The starting design is a 70-residue minibinder that lays its second helix against a DUF4142 domain-containing protein from the Telluria group.

Target sequence: MKMKFCGAVLALVTATASYAQSVNKGDQQILKELAQANMAEVAAGEIALQKSESADVKKFAQQMVDDHTKGLQAVQNVARAKNVTLPMEPDARHKQMAEHLNTLSGAAFDKAYLADAGVKDHKAAHAKVAEAQKKATDPDVKALAAELQPTIDKHLQTVQGLASGKQ

Starting binder sequence: MTLKEKDQLAQRIVSRRVRILLKEYKRAAEAGDKKEAKRVNKELIRLIFFYQYLTMVYNNLSAAEKKAAA

Predicted structure:
Amino acid sequence: MKMKFCGAVLALVTATASYAQSVNKGDQQILKELAQANMAEVAAGEIALQKSESADVKKFAQQMVDDHTKGLQAVQNVARAKNVTLPMEPDARHKQMAEHLNTLSGAAFDKAYLADAGVKDHKAAHAKVAEAQKKATDPDVKALAAELQPTIDKHLQTVQGLASGKQ
Amino acid sequence: MTLKEKDQLAQRIVSRRVRILLKEYKRAAEAGDKKEAKRVNKELIRLIFFYQYLTMVYNNLSAAEKKAAA
Repeated sequence: MKMKFCGAVLALVTATASYAQSVNKGDQQILKELAQANMAEVAAGEIALQKSESADVKKFAQQMVDDHTKGLQAVQNVARAKNVTLPMEPDARHKQMAEHLNTLSGAAFDKAYLADAGVKDHKAAHAKVAEAQKKATDPDVKALAAELQPTIDKHLQTVQGLASGKQ
Repeated sequence: MTLKEKDQLAQRIVSRRVRILLKEYKRAAEAGDKKEAKRVNKELIRLIFFYQYLTMVYNNLSAAEKKAAA
């Protein structure tokens, strides 16, 4: 039992070091985009927790912070194993969304949060993870996209119900 | 200072700055100072994303530290 464990640990460390730069530019871009999407959802959720006065919106926002923080960590774990540096912040569009949400208050905030960070961004995230599962060549990048999909689908189902009920 | 202690200190510093910027944003917005409100809003959003980046860096360093110790 002890000899098998020691051998496996050494082999895994050596193999990981040998493949530190194995991901192509397409797979690197997938990792970066998945990281940026999770970052944007965490930020939007944190803003919603501070600004929304709706219990339902705050509950959804807390779920977004928790689940997308875990999603960002999962992306980071794969990126670290593949020696990919993730961006420090999302692209200009996601930054502009967060800035816009922070300018709103009351019902206008809730409507924009559920529509933009909720429905629109999760539809985009669903398409991205579906595309990543088809196009990624690295098996760990493919597996990451597959791992994230159920959570994105659950979020989309939840937020579509909230957005419909709040209109 | 340990890695955990550095992370906790960074979290306190960032949390304090976020609270200050939220108050500055509110003051500028209520005064109708659109240029200042926009400037503070951009800085606040940048700080929120920078905090997430620091958390990722901490998680990477913590994982590497645990691997080296094993």

Every structure and binding effect described here comes from computational prediction, and none is measured.

At one end of the interface, binder N41 hydrogen bonds to target N102 and the backbone of E99, binder K42 forms a salt bridge with E99, and binder I45 rests against target A98 and E99. In the middle, binder I48, F49 and Q52 cover a patch around target M39, V42 and A43, while binder F50 and Y53 meet M88 in a target loop. At the other end, binder M56 lies against target L72 and Q76, and binder N60 reaches target Q76 and R80.

Each variant is built on the reference, meaning the best design so far, and is compared with it. Substitutions carry forward only when their variant becomes the reference.

## K42R/I45K

K42R/I45K is predicted to destabilize the complex greatly. In the starting design, binder K42 pairs with target E99 and binder I45 covers target A98 and E99, but the variant cannot be placed reliably on the target. Since arginine keeps the charge at 42, putting lysine in place of a hydrophobic side chain is the likelier cause, though the pair does not separate the two.

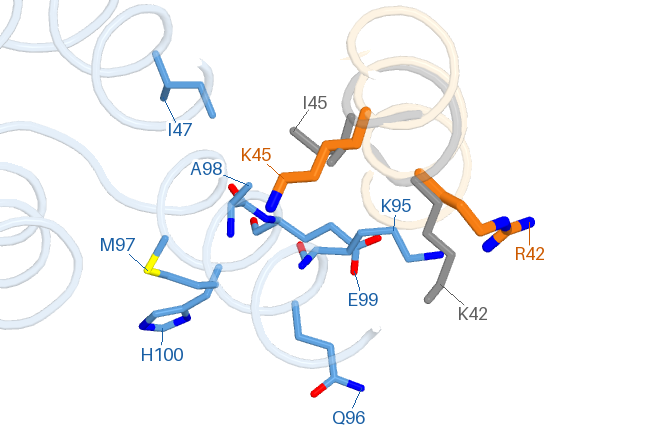
K42R/I45K overlaid on the earlier pose near target K95, A98 and E99, with old side chains in gray, new ones in orange and target residues in blue. In every panel, a dashed line is a polar contact in that particular model; the description keeps to bonds found in a majority of the models.

## N60E

With N60E, the modelled interaction gets stronger. The binder's asparagine touches target Q76 and hydrogen bonds to R80, whereas glutamate hydrogen bonds to Q76 and forms a salt bridge with R80. A longer, negatively charged side chain probably suits this arginine better. Elsewhere, binder L22 and I48 gain contact with target Q50 and I47 respectively, and the backbone of binder M56 bonds to Q76, although binder K42 loses its salt bridge. This variant becomes the reference.

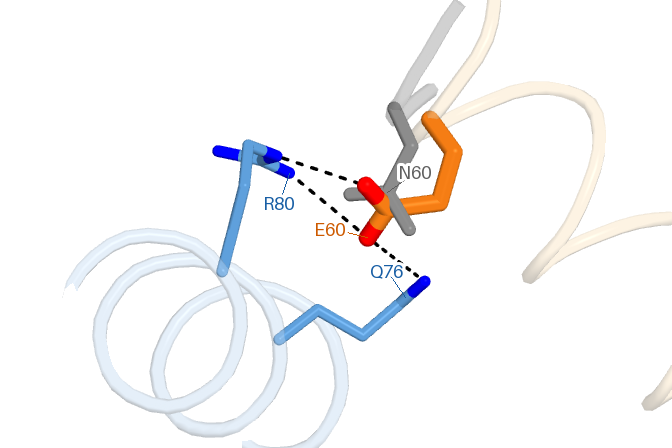
Binder substitution N60E beside target Q76 and R80.

## N59G

N59G ranks lower than the reference. Binder N59, on the second helix, lies against target Q73 and Q76 and hydrogen bonds to the latter, while glycine keeps no consistent contact. The bond from the binder's M56 backbone to Q76 also goes, though the K42 salt bridge returns. Losing the amide plausibly explains the drop, and glycine's flexibility may loosen the helix too.

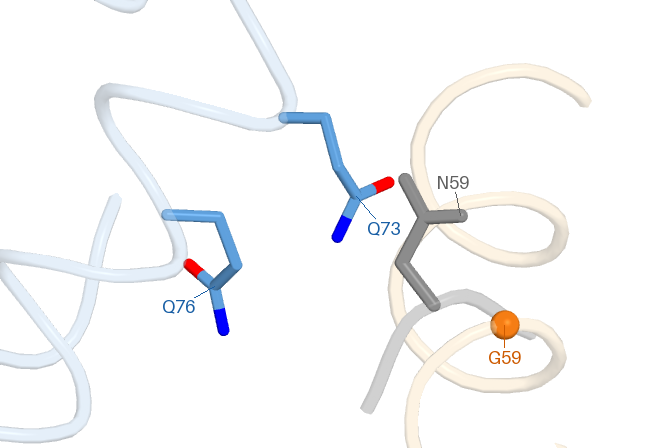
Binder substitution N59G with target Q73 and Q76.

## V18Q

The modelled interaction gets much weaker with V18Q. Binder V18 sits on the first helix and only grazes target Q50, yet with glutamine there no dependable binding arrangement emerges. So marginal a contact does not explain the result. One possibility is that a polar side chain here disturbs the binder's own packing.

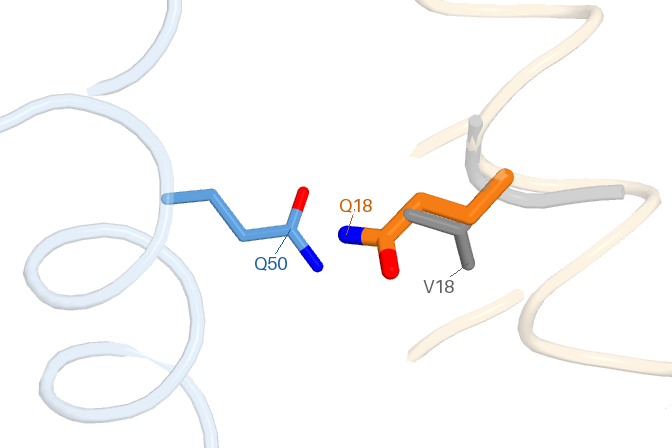
V18Q overlaid on the earlier pose, next to target Q50.

## Y25H/K42V

Y25H/K42V leaves the ranking essentially unchanged, and the reference stays. Binder Y25, on the first helix, leans on target T103, whereas the smaller histidine only brushes N102 and T103. Binder position 42 has just a glancing contact with target E99, as either lysine or valine. Neither the tyrosine contact nor the positive charge seems essential in this setting.

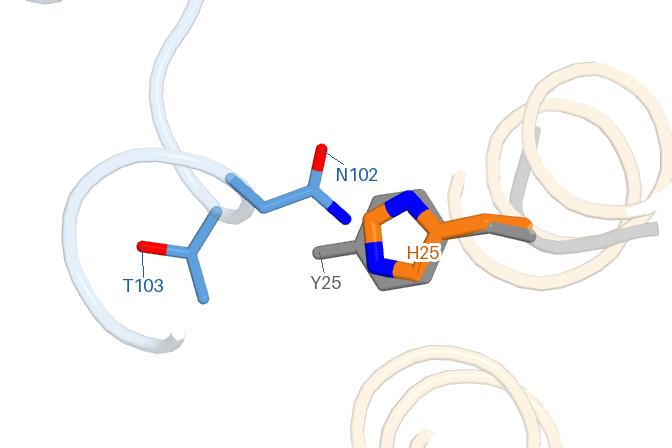
Binder substitution Y25H near target N102 and T103.

## K42Q/F49L

A large predicted destabilization follows from K42Q/F49L. In the reference, the ring of binder F49 sits among target A43, P90 and K95, while binder K42 hardly reaches target E99. The variant's placement is too uncertain to assign contacts. Because valine is tolerated at 42, suspicion falls on F49L: leucine is hydrophobic but may lack the size and flat face this site needs.

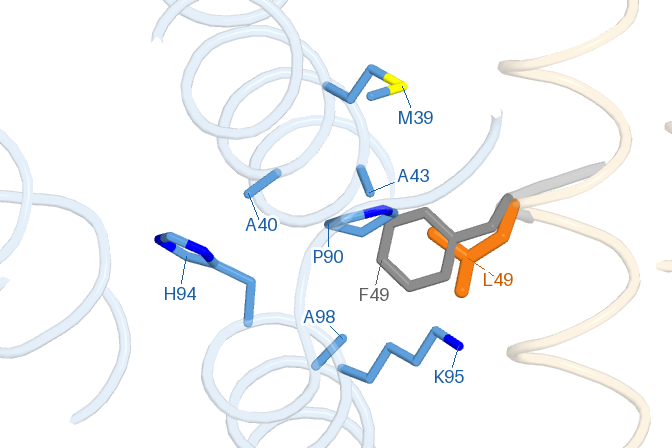
F49L overlaid on the earlier pose, among target M39, A43, P90 and K95.

## Y25R/I45A

Y25R/I45A ranks far below the reference. Beforehand, binder Y25 contacts target T103 and binder I45 contacts target A98 and E99; afterwards, there is no trustworthy model of the complex. Alanine removes most of the nonpolar surface at 45, which could account for this. Arginine also brings a charge to 25, however, so either substitution may contribute.

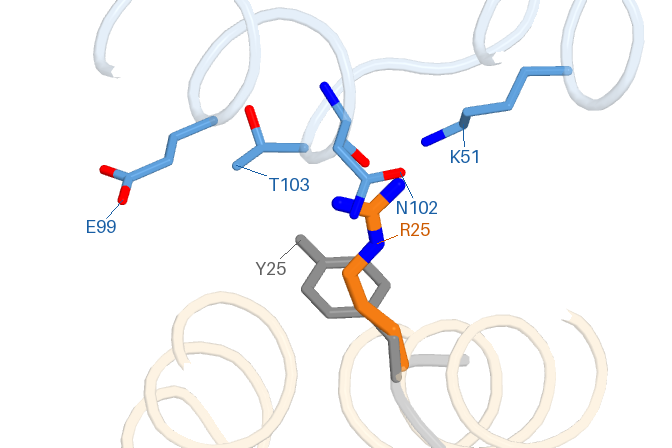
Y25R overlaid on the earlier pose, with target K51, E99, N102 and T103.

## Q52F

Q52F is predicted to destabilize the complex. Binder Q52, in the middle of the interface helix, touches target M39 and V42, and phenylalanine extends that contact to A43. Meanwhile, binder M56 trades target L72 for M88. The patch is nonpolar, so the difficulty may be shape: a large, rigid ring could disturb the fit of its neighbours.

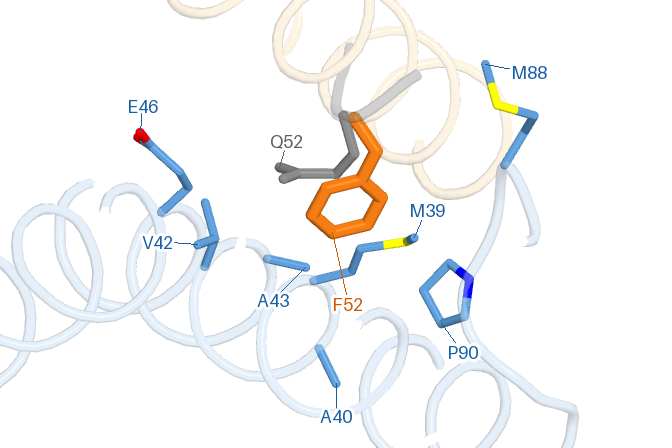
Binder substitution Q52F facing target M39, V42, A43 and M88.

## E60H

E60H weakens the modelled interaction. Histidine at binder position 60 still lies against target R80, but makes neither the salt bridge nor the hydrogen bond to target Q76. Binder N59 also loses its packing against Q76. This supports the inference that the site rewards glutamate's charge and bonding geometry, which a mostly neutral ring cannot supply.

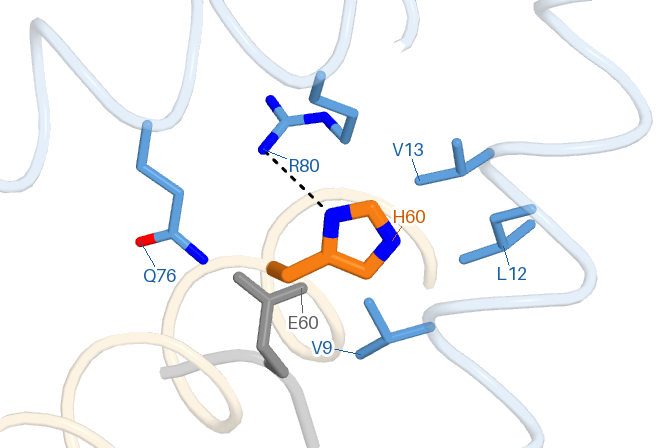
Binder substitution E60H beside target Q76 and R80.

## I45K/Q52N

The ranking falls steeply with I45K/Q52N. The reference sets binder I45 against target A98 and E99, and binder Q52 against target M39 and V42, while the variant has no well-defined position on the target. Another pair that replaces I45 thus fares poorly, which suggests that its hydrophobic bulk matters. A short, polar asparagine may also be ill suited to the nonpolar patch opposite 52.

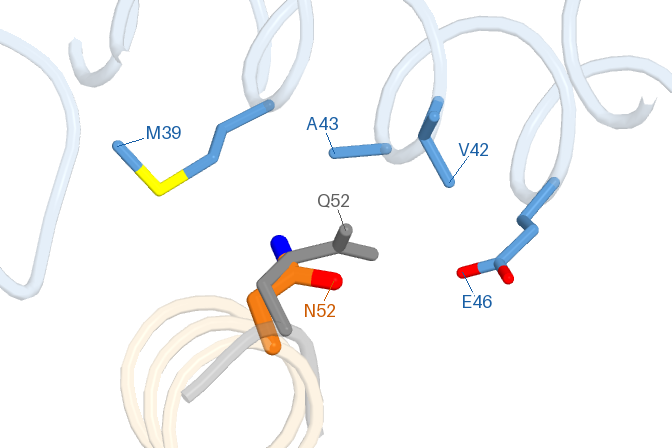
Q52N overlaid on the earlier pose, near target M39, V42, A43 and E46.

## Q52I

Q52I is predicted to stabilize the complex greatly. The binder's isoleucine keeps glutamine's contacts with target M39 and V42 and adds A43, and binder F49 regains contact with M39. Phenylalanine at 52 reaches the same target residues yet ranks lower, so hydrophobicity alone is not the explanation. A compact, branched side chain probably covers the patch without crowding it. The reference now carries Q52I/N60E.

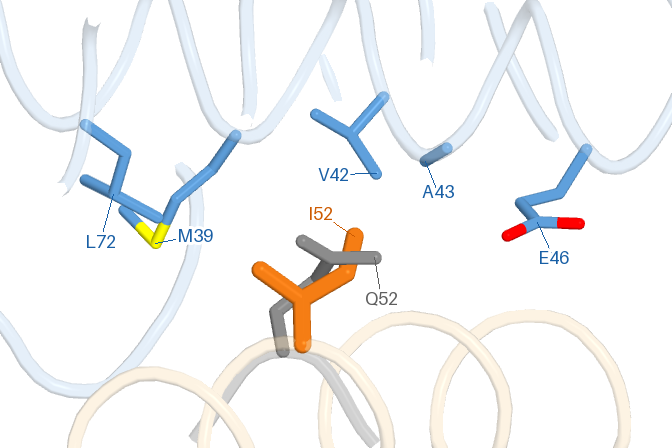
Binder substitution Q52I facing target M39, V42, A43 and L72.

## F49G

F49G makes the modelled interaction far weaker. The ring of binder F49 spans M39, A40 and A43 on a target helix and P90 in a target loop, and glycine holds on to none of them. Binder S15 and V18 pick up target Q50, and binder Y51 meets target V42, but these additions apparently cannot make up for a gap at the centre of the interface.

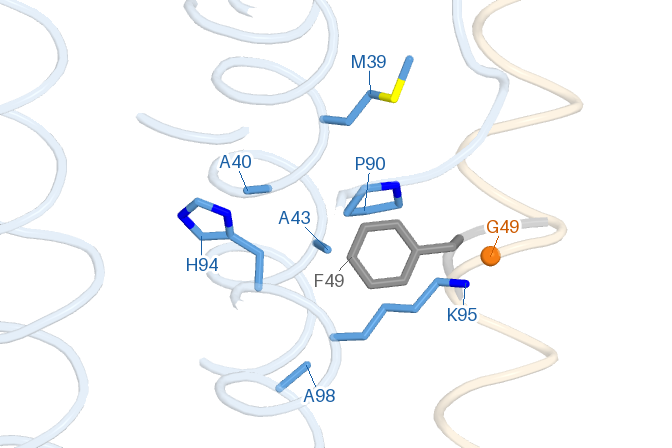
Binder substitution F49G among target M39, A40, A43 and P90.

## I48H

I48H ranks about level with the reference and is not carried forward. Binder I48 touches target A43 and I47, while histidine keeps I47 and hydrogen bonds to target N102. Binder F49 loses target M39 and A43, but the binder's first helix gains contact with target Q50. The gains and losses may roughly cancel, as would suit a position between nonpolar and polar surfaces.

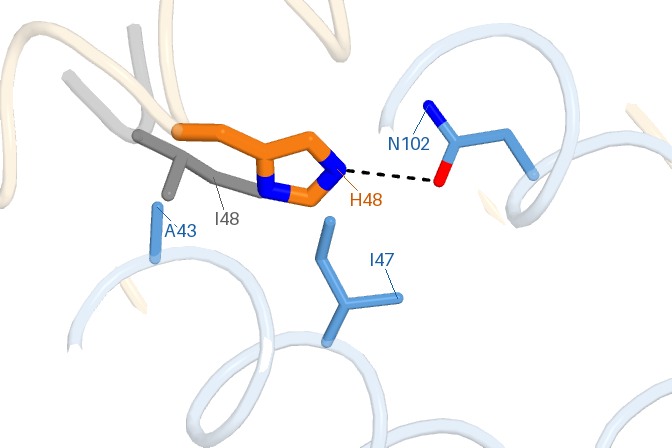
Binder substitution I48H with target A43, I47 and N102.

## E60W/A63S

With E60W/A63S, the complex is predicted to be much less stable. The binder's tryptophan lies across target Q76, N77 and R80 without glutamate's hydrogen bond or salt bridge, and serine gives up the contact of binder A63 with R80. The binder settles differently, and its M56 and N59 lose their hydrogen bonds to Q76. Loss of this polar network is a likely cause, in line with E60H, but the share due to A63S is unknown.

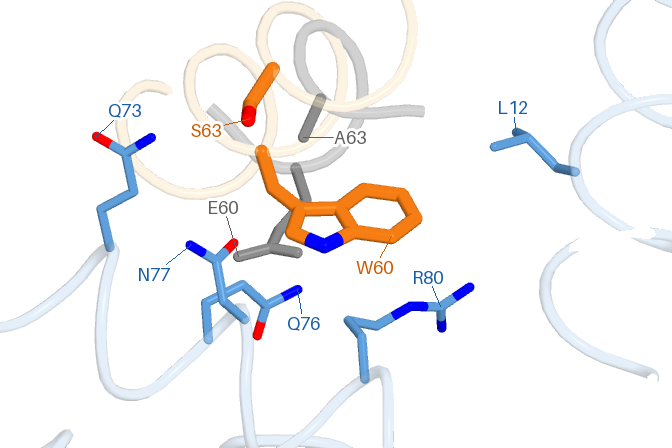
E60W/A63S near target Q76, N77 and R80, with the old binder overlaid on the new pose.

## N59L

N59L lowers the ranking. Leucine at binder position 59 keeps asparagine's contact with target Q73 but loses both the packing and the hydrogen bond with Q76. The binder also moves, and its M56 leaves target M39 and L86 for Q73. As glycine and leucine both fall short, the polar amide seems to matter more here than simply filling space.

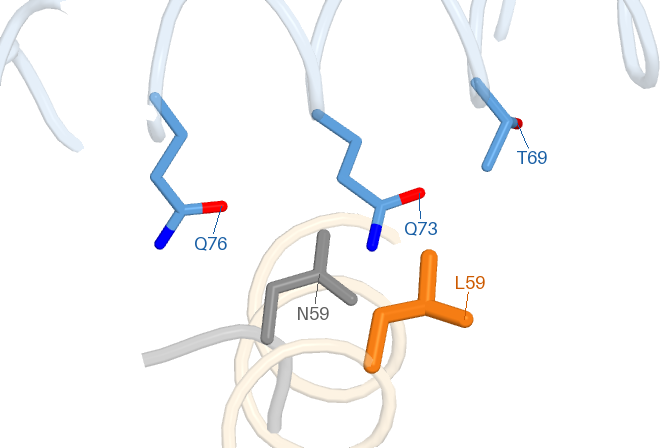
Binder substitution N59L beside target T69, Q73 and Q76.

## N41S

The modelled interaction gets sharply weaker with N41S. Binder N41 rests against target N102 and hydrogen bonds both to it and to the backbone of target E99. Serine retains only the bond to N102, and binder F49 loses touch with target M39. Serine is probably too short to bridge the two partners as the amide does.

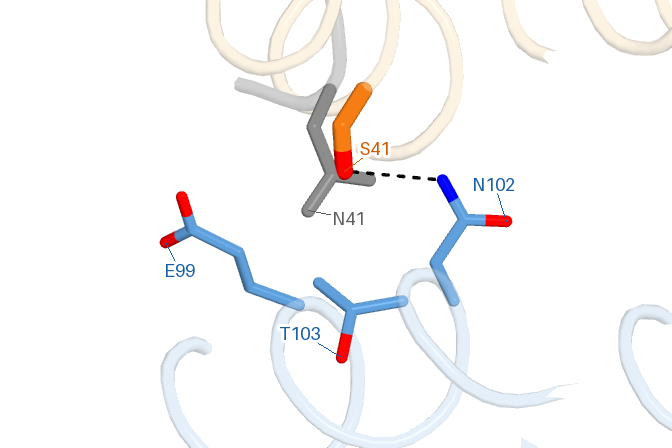
Binder substitution N41S with target E99, N102 and T103.

## L22Q/L44I

L22Q/L44I ranks higher and becomes the reference. On the binder's first helix, L22 merely leans on target Q50, whereas glutamine hydrogen bonds to both Q50 and N102. Binder position 44, on the second helix, only skims N102 with either side chain. Binder Y51 gains a hydrogen bond to target E46, and binder I45 and F49 reach target N102 and A98 respectively, while binder N41 loses its packing against N102. The glutamine's bonds are the most visible explanation, but I44 may help by adjusting the binder's internal packing, and neither is tested alone.

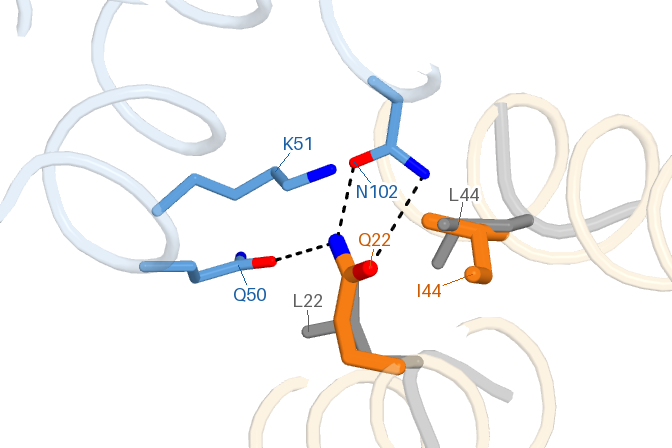
Binder substitutions L22Q/L44I near target Q50, K51 and N102.

## The resulting design

The best design overall carries L22Q/L44I/Q52I/N60E. It ranks far higher than the starting design, and its interface is predicted with confidence.

Final binder sequence: MTLKEKDQLAQRIVSRRVRILQKEYKRAAEAGDKKEAKRVNKEIIRLIFFYIYLTMVYNELSAAEKKAAA

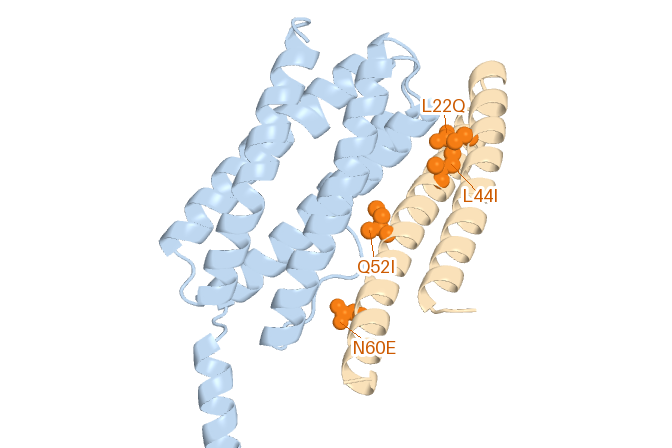
The whole final complex, with the target in pale blue, the binder in pale orange and the side chains that differ from the start as orange spheres.

## What this target wants from a binder

The predictions favor a hydrophobic centre with specific polar contacts at both ends. In the centre, they favor a large aromatic side chain at binder position 49, between target M39, A43 and P90, and a compact, branched one at 52, against target M39, V42 and A43. Isoleucine at binder position 45 also appears valuable, although the evidence comes only from paired substitutions. Binder M56 makes broad contact but is never varied.

At one end, the preferred binder residues are asparagine at 59 and glutamate at 60, which both bond to target Q76, with the glutamate also pairing with target R80. At the other, they are asparagine at 41, bridging target N102 and the E99 backbone, and glutamine at 22, bridging target Q50 and N102 in a design that also has isoleucine at 44. Binder positions 25, 42 and 48 tolerate at least some change.

The predictions argue against shrinking binder F49 or N41, placing phenylalanine at 52, and removing the polar bonds made at 59 and 60. Glutamine at 18 is also disfavored, as are, with less certainty, lysine and alanine at 45.